Mutating an antibody Fv against a carbohydrate-binding family 25 protein

The starting design is an antibody Fv that sits with all six CDRs against a surface made largely of loops on a carbohydrate-binding family 25 protein from Syntrophomonadaceae. All structures and outcomes here come from computation, and none from experiment.

Target sequence: MASEIRMQGGVVASPYPVNTGENLKIIYNGLLAQSGADRVFLHMGYGPSTHWASIHDQEMMRTDRGFETTLKVERPDRINFCFKDSANNWDNNNGMNWSV

Starting design: VH: QVQLTESGPGLVAPSQSLSITCTVSGFSLARAYIHWVRQPPGKGLEWLVVIDLLDRSYYNSALKSRLSISKDNSKSQVFLKMNSLQTDDTAMYYCARLGYYGYWGQGTTLTVSS VL: DIELTQSPATLSVTPGDSVSLSCRASQSISYYLHWYQQKSHESPRLLIKYATTLQSGIPSRFSGSGSGTDFTLSINSVETEDFGMYFCQQGSDYPYTFGGGTKLEIK

This is the structural model for those sequences.
Amino acid sequence: MASEIRMQGGVVASPYPVNTGENLKIIYNGLLAQSGADRVFLHMGYGPSTHWASIHDQEMMRTDRGFETTLKVERPDRINFCFKDSANNWDNNNGMNWSV
Amino acid sequence: QVQLTESGPGLVAPSQSLSITCTVSGFSLARAYIHWVRQPPGKGLEWLVVIDLLDRSYYNSALKSRLSISKDNSKSQVFLKMNSLQTDDTAMYYCARLGYYGYWGQGTTLTVSS
Amino acid sequence: DIELTQSPATLSVTPGDSVSLSCRASQSISYYLHWYQQKSHESPRLLIKYATTLQSGIPSRFSGSGSGTDFTLSINSVETEDFGMYFCQQGSDYPYTFGGGTKLEIK
């Protein structure tokens, strides 16, 4: 039975926990989504929260739940992420970011 | 009820400056992008500027030297200023939440005439 | 800047006809394309967002299609209330831009 984690700042991730090789769905309905940003990107990386590895941006799709994307988990490591829009506004959870 | 309402001077002489106010209600301005769009009589829509969550702005390329935008979240107001007005700046001026939300004010007419 | 070219400029039809309006972007804008309707003496109204998503409260005779550079707004069985101007707007990159508009008028 798949489960999800609901995090502060309008983030839901499923499944939780997620295993290497599985797809992780991220739904973001936080500050950028509610403010009316047209384009939002997941900014993510693996490893310690202070040293992200394999950093990349992944475009998210606008839905009625906010912005959504699915990523394949490629490493058995912590996944750290935050969000940015096309105007270079960031939502980094007041500096804490998000991790799963 | 979401509402955006523009107010401005109506008639302005050439070379003067425009100041138009957008007053919003039904949502938090501090958490909203607000756009300005104008429409000259009988013509199409021209995007002017957006103000974002951090009071940064992105401007129409042809007009950026004459435009500025600011806001006061406590008054729920957004302010558009345009300098060095010419007669071809005559238009209806709208404030809006574009895209996903799709909310527009009723517009306010600016006439630039001597 | 991303240029949006709308065609035709004017479309004359009889109520009950079905029509398609075109919007072409000068570079790919993915699906970041919104359609607005503007009737005489009114503010624009959002019809379609993100190329294909019908805005709440808009009649189902309106639909949108396309992605990348070519987009279409379709109206099945035009009603008398549909006459007016139609504009596309890209939300892919700042500065945002509008197309020049298509006037839908009674024949």
């Amino acid at each position: 039975m798949a489960s999800e984690i609901r995090m502060q700042g309008g983030v839901v991730a499923s499944p939780y926990p997620v295993n290497t090789g599985e797809n992780l769905k991220i739904i973001y309905n936080g500050l950028l989504a509610q403010s009316g940003a047209d384009r939002v990107f997941l900014h993510m990386g693996y490893g310690p929260s202070t040293h992200w590895a394999s950093i990349h941006d992944q475009e998210m799709m606008r839905t009625d739940r906010g912005f959504e994307t699915t990523l394949k988990v490629e490493r058995p490591d912590r996944i750290n992420f935050c969000f940015k829009d096309s105007a270079n506004n960031w939502d980094n959870n007041n500096g804490m970011n998000w991790s799963v | 009820q979401v509402q955006l309402t523009e107010s401005g001077p109506g008639l302005v002489a050439p070379s003067q400056s425009l100041s138009i106010t957008c007053t919003v209600s039904g949502f938090s301005l501090a958490r909203a992008y607000i756009h300005w769009v104008r429409q000259p009589p009988g013509k199409g829509l021209e995007w002017l500027v957006v103000i974002d969550l951090l009071d940064r702005s992105y401007y129409n390329s042809a007009l950026k030297s004459r435009l500025s935008i600011s806001k006061d979240n406590s008054k729920s107001q957004v302010f558009l200023k345009m300098n060095s007005l010419q007669t071809d700046d005559t238009a209806m001026y709208y404030c809006a939440r574009l895209g996903y939300y799709g909310y527009w004010g009723q517009g306010t007419t600016l006439t630039v005439s001597s | 800047d991303i240029e949006l070219t709308q065609s035709p400029a004017t479309l004359s039809v009889t109520p009950g006809d079905s029509v398609s309006l075109s919007c072409r972007a000068s570079q790919s804008i993915s699906y970041y394309l919104h359609w607005y309707q503007q009737k005489s003496h009114e503010s624009p109204r959002l019809l379609i967002k993100y190329a294909t998503t019908l805005q709440s409260g808009i009649p189902s005779r309106f639909s949108g299609s396309g992605s990348g550079t070519d987009f279409t707004l379709s109206i099945n069985s035009v009603e008398t209330e549909d006459f007016g101007m139609y504009f596309c707007q890209q939300g892919s990159d700042y500065p945002y831009t509008f197309g020049g508009g298509t006037k839908l008028e009674i024949k």

Residues are numbered sequentially along each chain, not by an antibody scheme. The heavy chain covers two target stretches, Leu31 to Ala37 and Asp85 to Asn89, and reaches target Arg62 with CDR-H3. The light chain sets several tyrosines against a charged patch formed by target Asp38, Arg39, Glu59 and Arg62. Each candidate is made from, and compared with, the best design so far, called the incumbent.

The first candidate combines heavy-chain Tyr101Leu/light-chain Ser92Tyr. The original tyrosine lies against target Gln34 and Gly36, hydrogen-bonding to the Gln34 backbone, while the serine hydrogen-bonds to target Arg39. The pair outperforms the start in silico and becomes the incumbent. The leucine keeps the Gly36 contact, the new tyrosine packs against Arg39 while retaining the backbone bond, and light-chain His34 gains a bond to target Asp38. Better coverage of the charged patch may help, though neither mutation is tested alone.

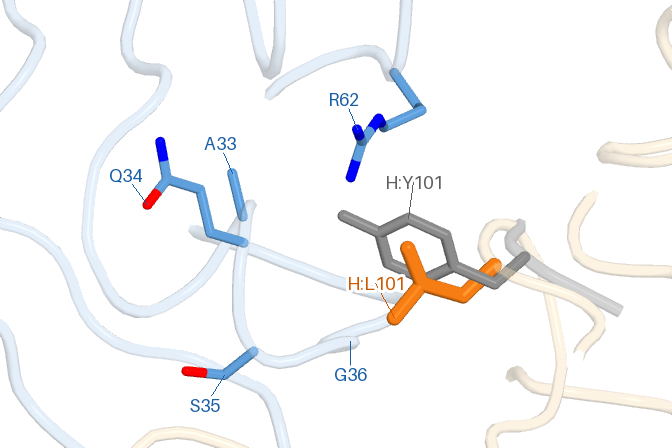
Heavy-chain Tyr101Leu near target Gln34 and Gly36, with the old side chain gray, the new one orange and target residues blue. Throughout, dashed lines are the polar contacts of just the one model drawn; a bond that most other predictions lack is treated as absent in the text.

Next comes heavy-chain Leu53Phe/light-chain Tyr32Arg. The leucine touches target Leu31 and Ser35; the tyrosine rests on target Asp38, Arg39 and Glu59 and hydrogen-bonds to Glu59. These mutations are predicted to be very harmful. No reliable placement on the target emerges, so repulsion from Arg39 and crowding by the phenylalanine are only conjectures.

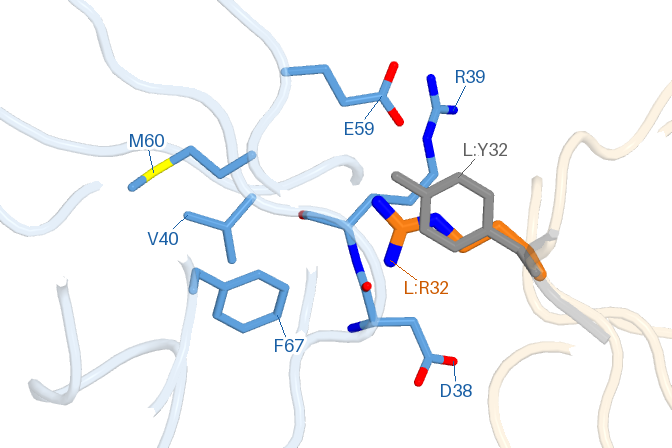
Light-chain Tyr32Arg, overlaid on the incumbent's pose, with target Asp38, Arg39 and Glu59.

Heavy-chain Tyr100Ser/light-chain Tyr92Asp replaces two rings that lie against target Arg62 and Arg39, respectively. The candidate underperforms in silico. The aspartate forms a salt bridge with Arg39, but the serine hardly reaches the target. An exposed ion pair, which must compete with water, may not repay the lost packing.

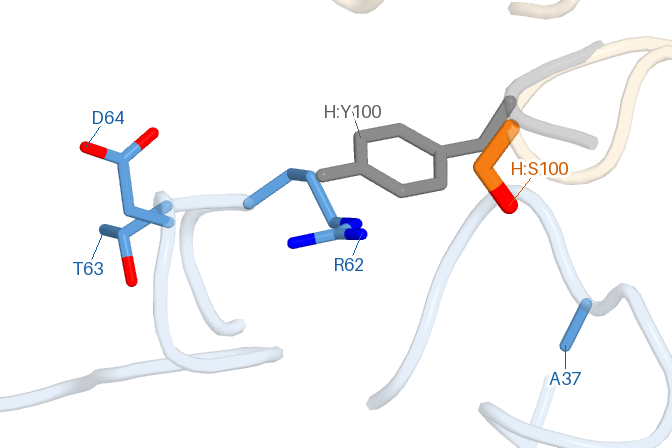
Heavy-chain Tyr100Ser beside target Ala37, Arg62 and Asp64.

In light-chain Gly91Ser/Tyr92Arg, the glycine being replaced only grazes target Asp38 and Arg39, while the tyrosine covers Arg39. The combination is expected to reduce affinity. The serine now meets Asp38, but light-chain Tyr32 and His34 lose their contacts with it, and the new arginine brings positive charge close to Arg39. Either the disturbance or the repulsion could be responsible.

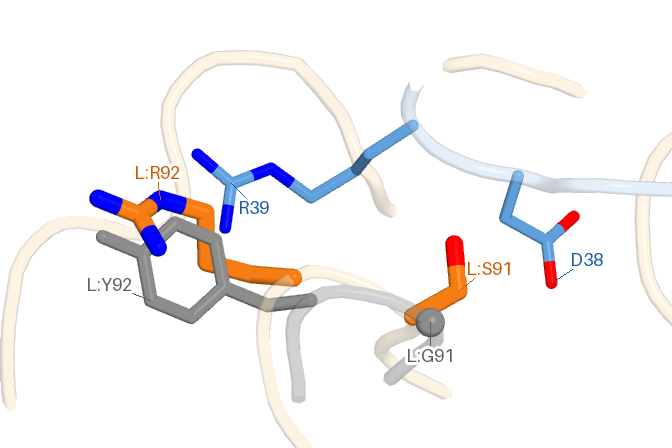
Light-chain Gly91Ser/Tyr92Arg with target Asp38 and Arg39.

Light-chain Tyr32Trp changes only the ring that spans target Asp38, Arg39 and Glu59. A large loss of affinity is predicted, and the complex cannot be modelled with confidence. Tryptophan is aromatic but bulkier and lacks the hydroxyl, which suggests that this site depends on tyrosine's particular shape and its bond to Glu59.

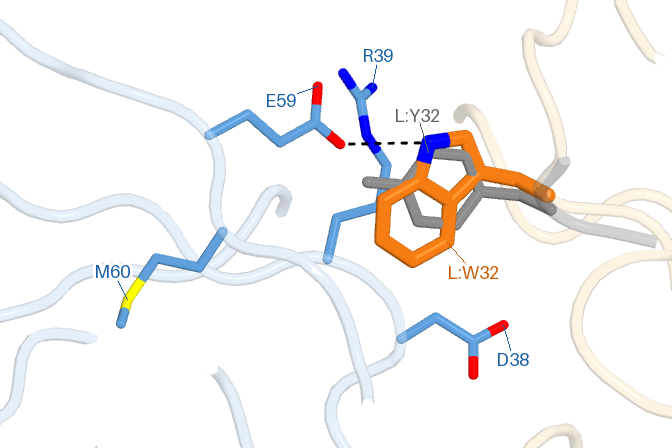
Light-chain Tyr32Trp among target Asp38, Arg39, Glu59 and Met60.

Heavy-chain Tyr33Phe/Arg56Lys alters two hydrogen-bonding residues. The tyrosine lies along target Ser35 to Ala37 and bonds to target Asp85 and Asn89; the arginine bonds to target Asn89 and the backbone of Ala87 and Asn88. The pair is predicted to be helpful, and both mutations are carried forward. The phenylalanine keeps the packing and a backbone bond to Ser35 and adds contact with Ala87, while the lysine still bonds to Ala87 and Asn89. The lost hydroxyl bonds may have been worth less than the cost of burying that group, although the lysine's share is unknown.

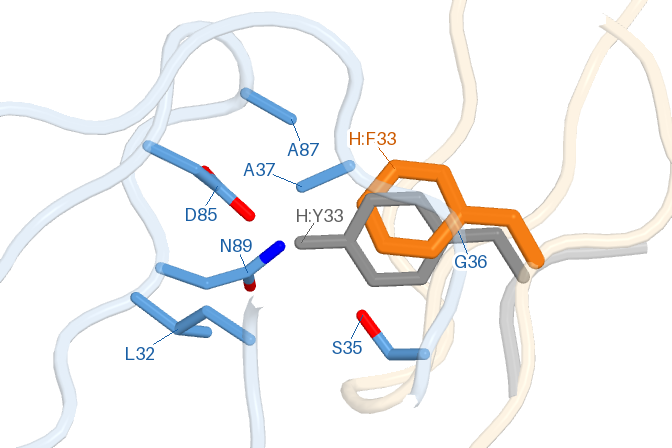
Heavy-chain Tyr33Phe with target Ser35, Gly36, Ala37, Asp85, Ala87 and Asn89.

Heavy-chain Phe33Glu/light-chain Tyr92Asp puts acids in place of that phenylalanine and the tyrosine on target Arg39. In silico it underperforms by a wide margin. There is no dependable structure to inspect, but a glutamate would plausibly sit poorly between the target's alanines and close to its Asp85.

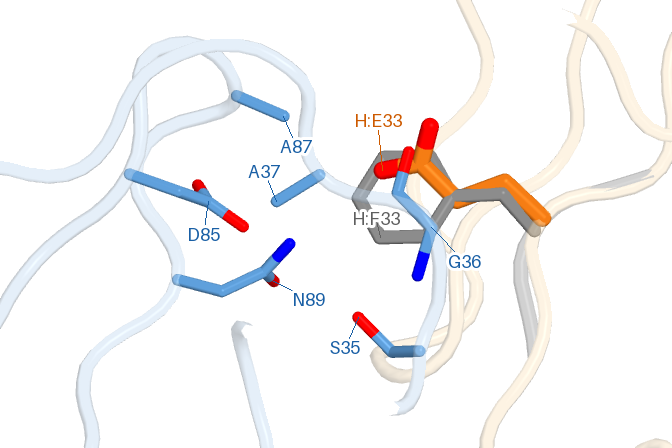
Heavy-chain Phe33Glu, overlaid on the incumbent's pose, near target Ala37, Asp85 and Ala87.

Another candidate is heavy-chain Leu101Arg/light-chain Tyr92Asp. In the incumbent, the leucine just brushes target Gln34 and Gly36, and the tyrosine still lies on target Arg39. Affinity is expected to fall sharply. The binding arrangement is left uncertain, so contacts offer no explanation. Light-chain Asp92 has now appeared in three weaker-ranking candidates, but always with a second mutation.

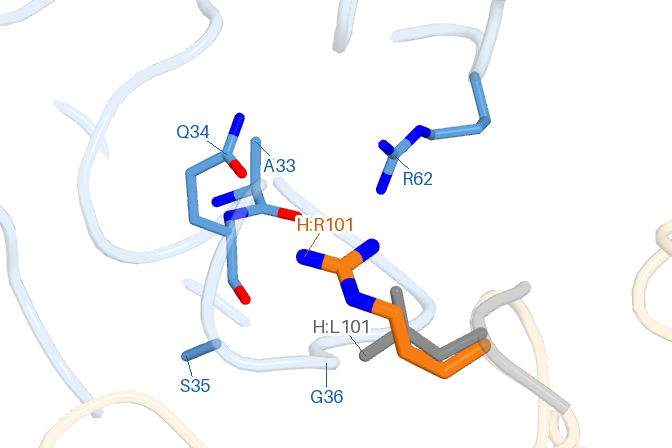
Heavy-chain Leu101Arg, placed on the incumbent's pose, near target Gln34, Gly36 and Arg62.

Heavy-chain Phe33Arg exchanges the ring lying on target Ser35, Gly36, Ala37 and Ala87 for a positive side chain. The mutation is predicted to be harmful. The arginine makes a salt bridge with target Asp85 and a hydrogen bond to Ser35, yet gives up packing on Ser35 and Ala87. This site seems to value a nonpolar ring above additional polar bonds.

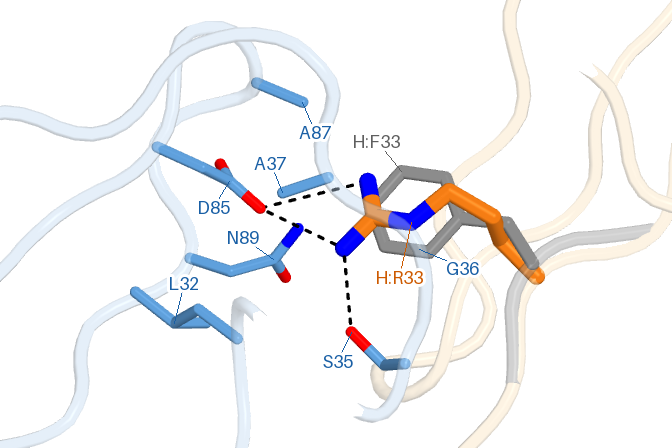
Heavy-chain Phe33Arg with target Ser35, Ala37, Asp85 and Ala87.

Heavy-chain Tyr100Arg/light-chain Tyr94Ser replaces tyrosines that touch target Arg62 and Ala87, respectively. The candidate falls far below the incumbent in silico. The arginine finds hydrogen bonds to the backbone of target Ala33 and Ala37 but sits near the like-charged Arg62, and the serine makes no lasting contact. Repulsion and the uncovering of Ala87, which heavy-chain Phe33 also leaves, may both contribute.

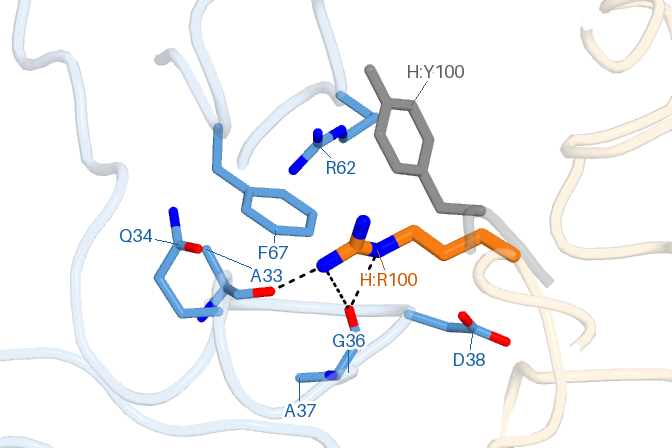
Heavy-chain Tyr100Arg among target Ala33, Ala37, Asp38 and Arg62.

Heavy-chain Leu53Ile shifts the branch point of a side chain that now contacts target Leu31 and Asn89. The change is predicted to be harmless but no improvement, so the leucine stays. Isoleucine touches the same two residues, presumably because its size and hydrophobicity are so similar.

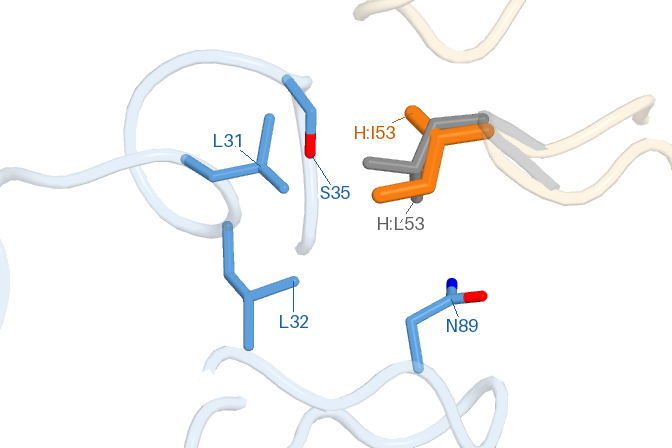
Heavy-chain Leu53Ile beside target Leu31 and Asn89.

Heavy-chain Leu54Val/Tyr58Phe alters a leucine resting on target Asn89 and a tyrosine that both touches target Ala87 and bonds to its backbone. Together they are expected to reduce affinity. The valine scarcely reaches Asn89, and the phenylalanine keeps the packing without the bond. The likely difficulty is that both give something up and nothing is gained in exchange.

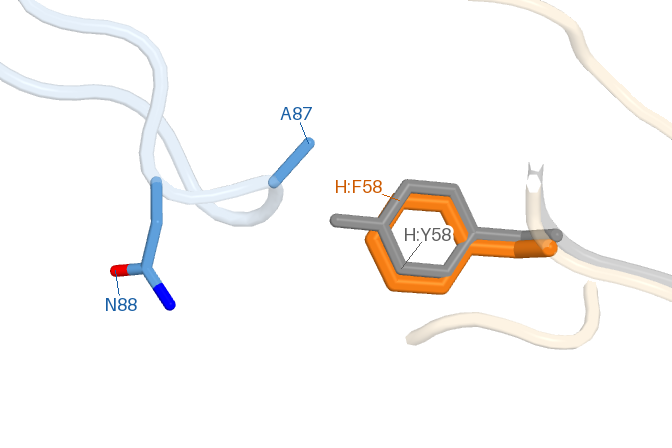
Heavy-chain Tyr58Phe next to target Ala87 and Asn88.

Heavy-chain Leu54Thr/light-chain Tyr50His changes the same leucine along with a tyrosine that contacts target Asp38 and Arg62 and bonds to the Asp38 backbone. This candidate underperforms in silico. The threonine hydrogen-bonds to target Asn89, and new bonds appear elsewhere, but the histidine retains only Arg62 and light-chain Tyr94 leaves target Ala87. The losses, including the hold on Asp38, apparently outweigh the gains.

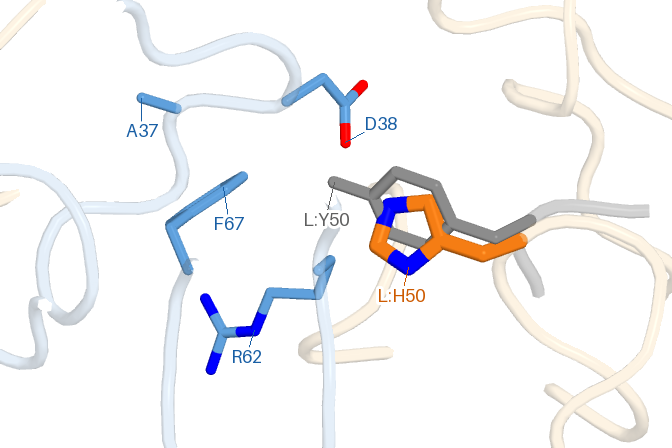
Light-chain Tyr50His with target Ala37, Asp38 and Arg62.

Heavy-chain Ala32Met/Gly99Arg enlarges two residues that make only glancing contact, with target Ser35 and Asp38 respectively. The predicted effect is severely harmful. No trustworthy complex is obtained; perhaps these positions lack room for long side chains, or CDR-H3 needs its glycine to keep its shape.

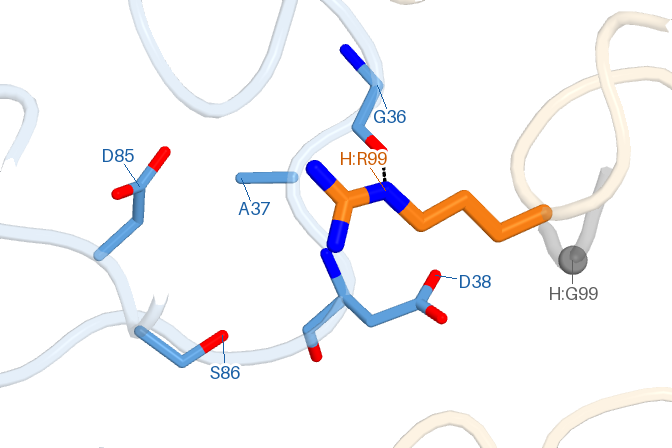
Heavy-chain Gly99Arg, overlaid on the incumbent's pose, near target Ala37, Asp38 and Asp85.

Heavy-chain Tyr100Ser now appears alone, removing the ring from target Arg62. It is expected to reduce affinity greatly. The serine merely skims target Asp38, and light-chain Tyr50 stops packing on that residue. The ring may therefore support the neighboring interface as well as covering Arg62.

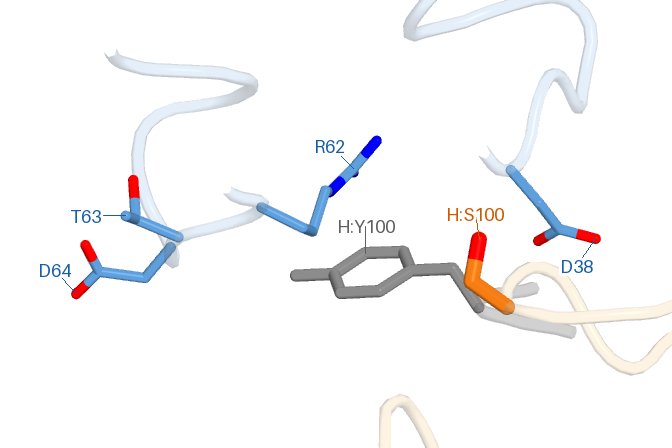
Heavy-chain Tyr100Ser with target Asp38, Arg62 and Asp64.

Heavy-chain Asp52Phe replaces an acid that hydrogen-bonds to target Asn89. The candidate outperforms the incumbent in silico and takes its place. The new ring lies against target Ala87 and Asn89, and its neighbors adjust: heavy-chain Phe33 loses its packing on Ala87 and heavy-chain Tyr58 its bond there, while heavy-chain Arg31 and Lys56 gain bonds to target Ser35 and Asn88, respectively. This single mutation probably helps by covering an uncharged surface without the cost of stripping water from a carboxylate.

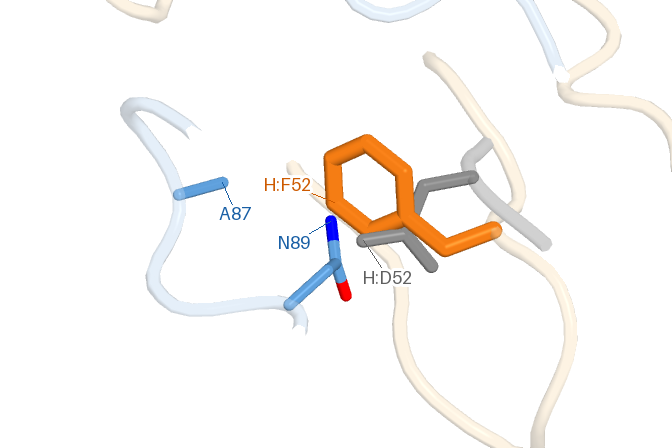
Heavy-chain Asp52Phe beside target Ala87 and Asn89.

Heavy-chain Tyr100Thr/light-chain Tyr92Ser replaces the ring on target Arg62 and the ring that packs against and bonds to target Arg39. Predicted affinity is about unchanged, and the incumbent is kept. The serine preserves the hydrogen bonding to Arg39, while the threonine has little contact with the target. The contacts do not explain why threonine is tolerated here when serine at the same heavy-chain position was so costly, but the ring is evidently not needed in every background.

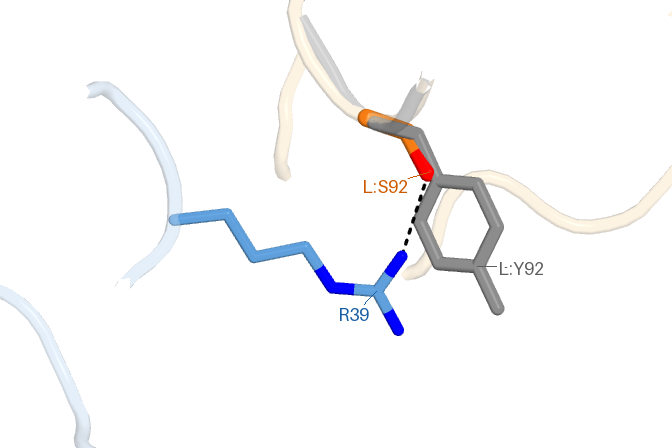
Light-chain Tyr92Ser next to target Arg39.

The best design overall carries heavy-chain Tyr33Phe/Asp52Phe/Arg56Lys/Tyr101Leu and light-chain Ser92Tyr. It far outperforms the starting design in silico, and its interface is modelled with confidence.

Final design: VH: QVQLTESGPGLVAPSQSLSITCTVSGFSLARAFIHWVRQPPGKGLEWLVVIFLLDKSYYNSALKSRLSISKDNSKSQVFLKMNSLQTDDTAMYYCARLGYLGYWGQGTTLTVSS VL: DIELTQSPATLSVTPGDSVSLSCRASQSISYYLHWYQQKSHESPRLLIKYATTLQSGIPSRFSGSGSGTDFTLSINSVETEDFGMYFCQQGYDYPYTFGGGTKLEIK

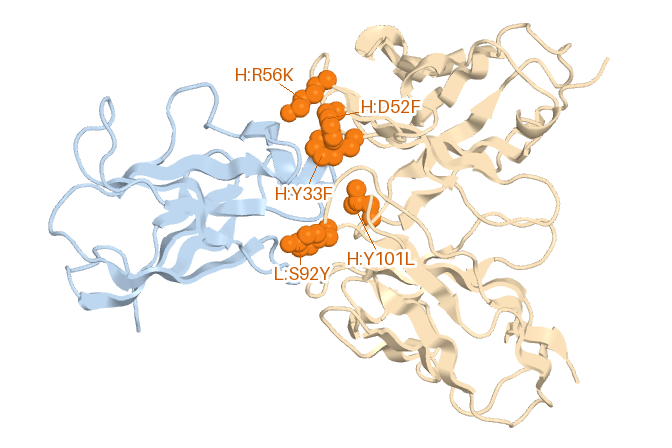
The whole final complex, with the target pale blue, the binder pale orange and side chains that differ from the start as orange spheres.

The predictions favor nonpolar rings over the target's small and uncharged residues: phenylalanine at heavy-chain 33 against target Ser35 to Ala37, and at heavy-chain 52 against target Ala87 and Asn89. Only the latter is isolated as an improvement. Beside them, heavy-chain 53 accepts leucine or isoleucine against target Leu31, and lysine at heavy-chain 56 supplies hydrogen bonds to the target backbone.

Over the charged patch, the predictions favor neutral side chains that can both pack and hydrogen-bond. Light-chain Tyr32 is the clearest case, since even tryptophan cannot replace it. Light-chain His34, Tyr50 and Tyr96 hold target Asp38, and light-chain 92 meets target Arg39 with tyrosine, though serine can serve. Tyrosine is also the safest choice at heavy-chain 100, against target Arg62, with threonine tolerated in one pairing.

They disfavor new charges at heavy-chain 33 and, on the evidence of paired mutations, at heavy-chain 100 and 101 and light-chain 32 and 92, even where a salt bridge forms. Serine at heavy-chain 100 is also disfavored. With less certainty, they argue against enlarging heavy-chain Ala32 and Gly99 or light-chain Gly91, and against trimming heavy-chain Leu54 and Tyr58 or light-chain Tyr50 and Tyr94. In these models, the target rewards close, well-fitted packing more than added charge.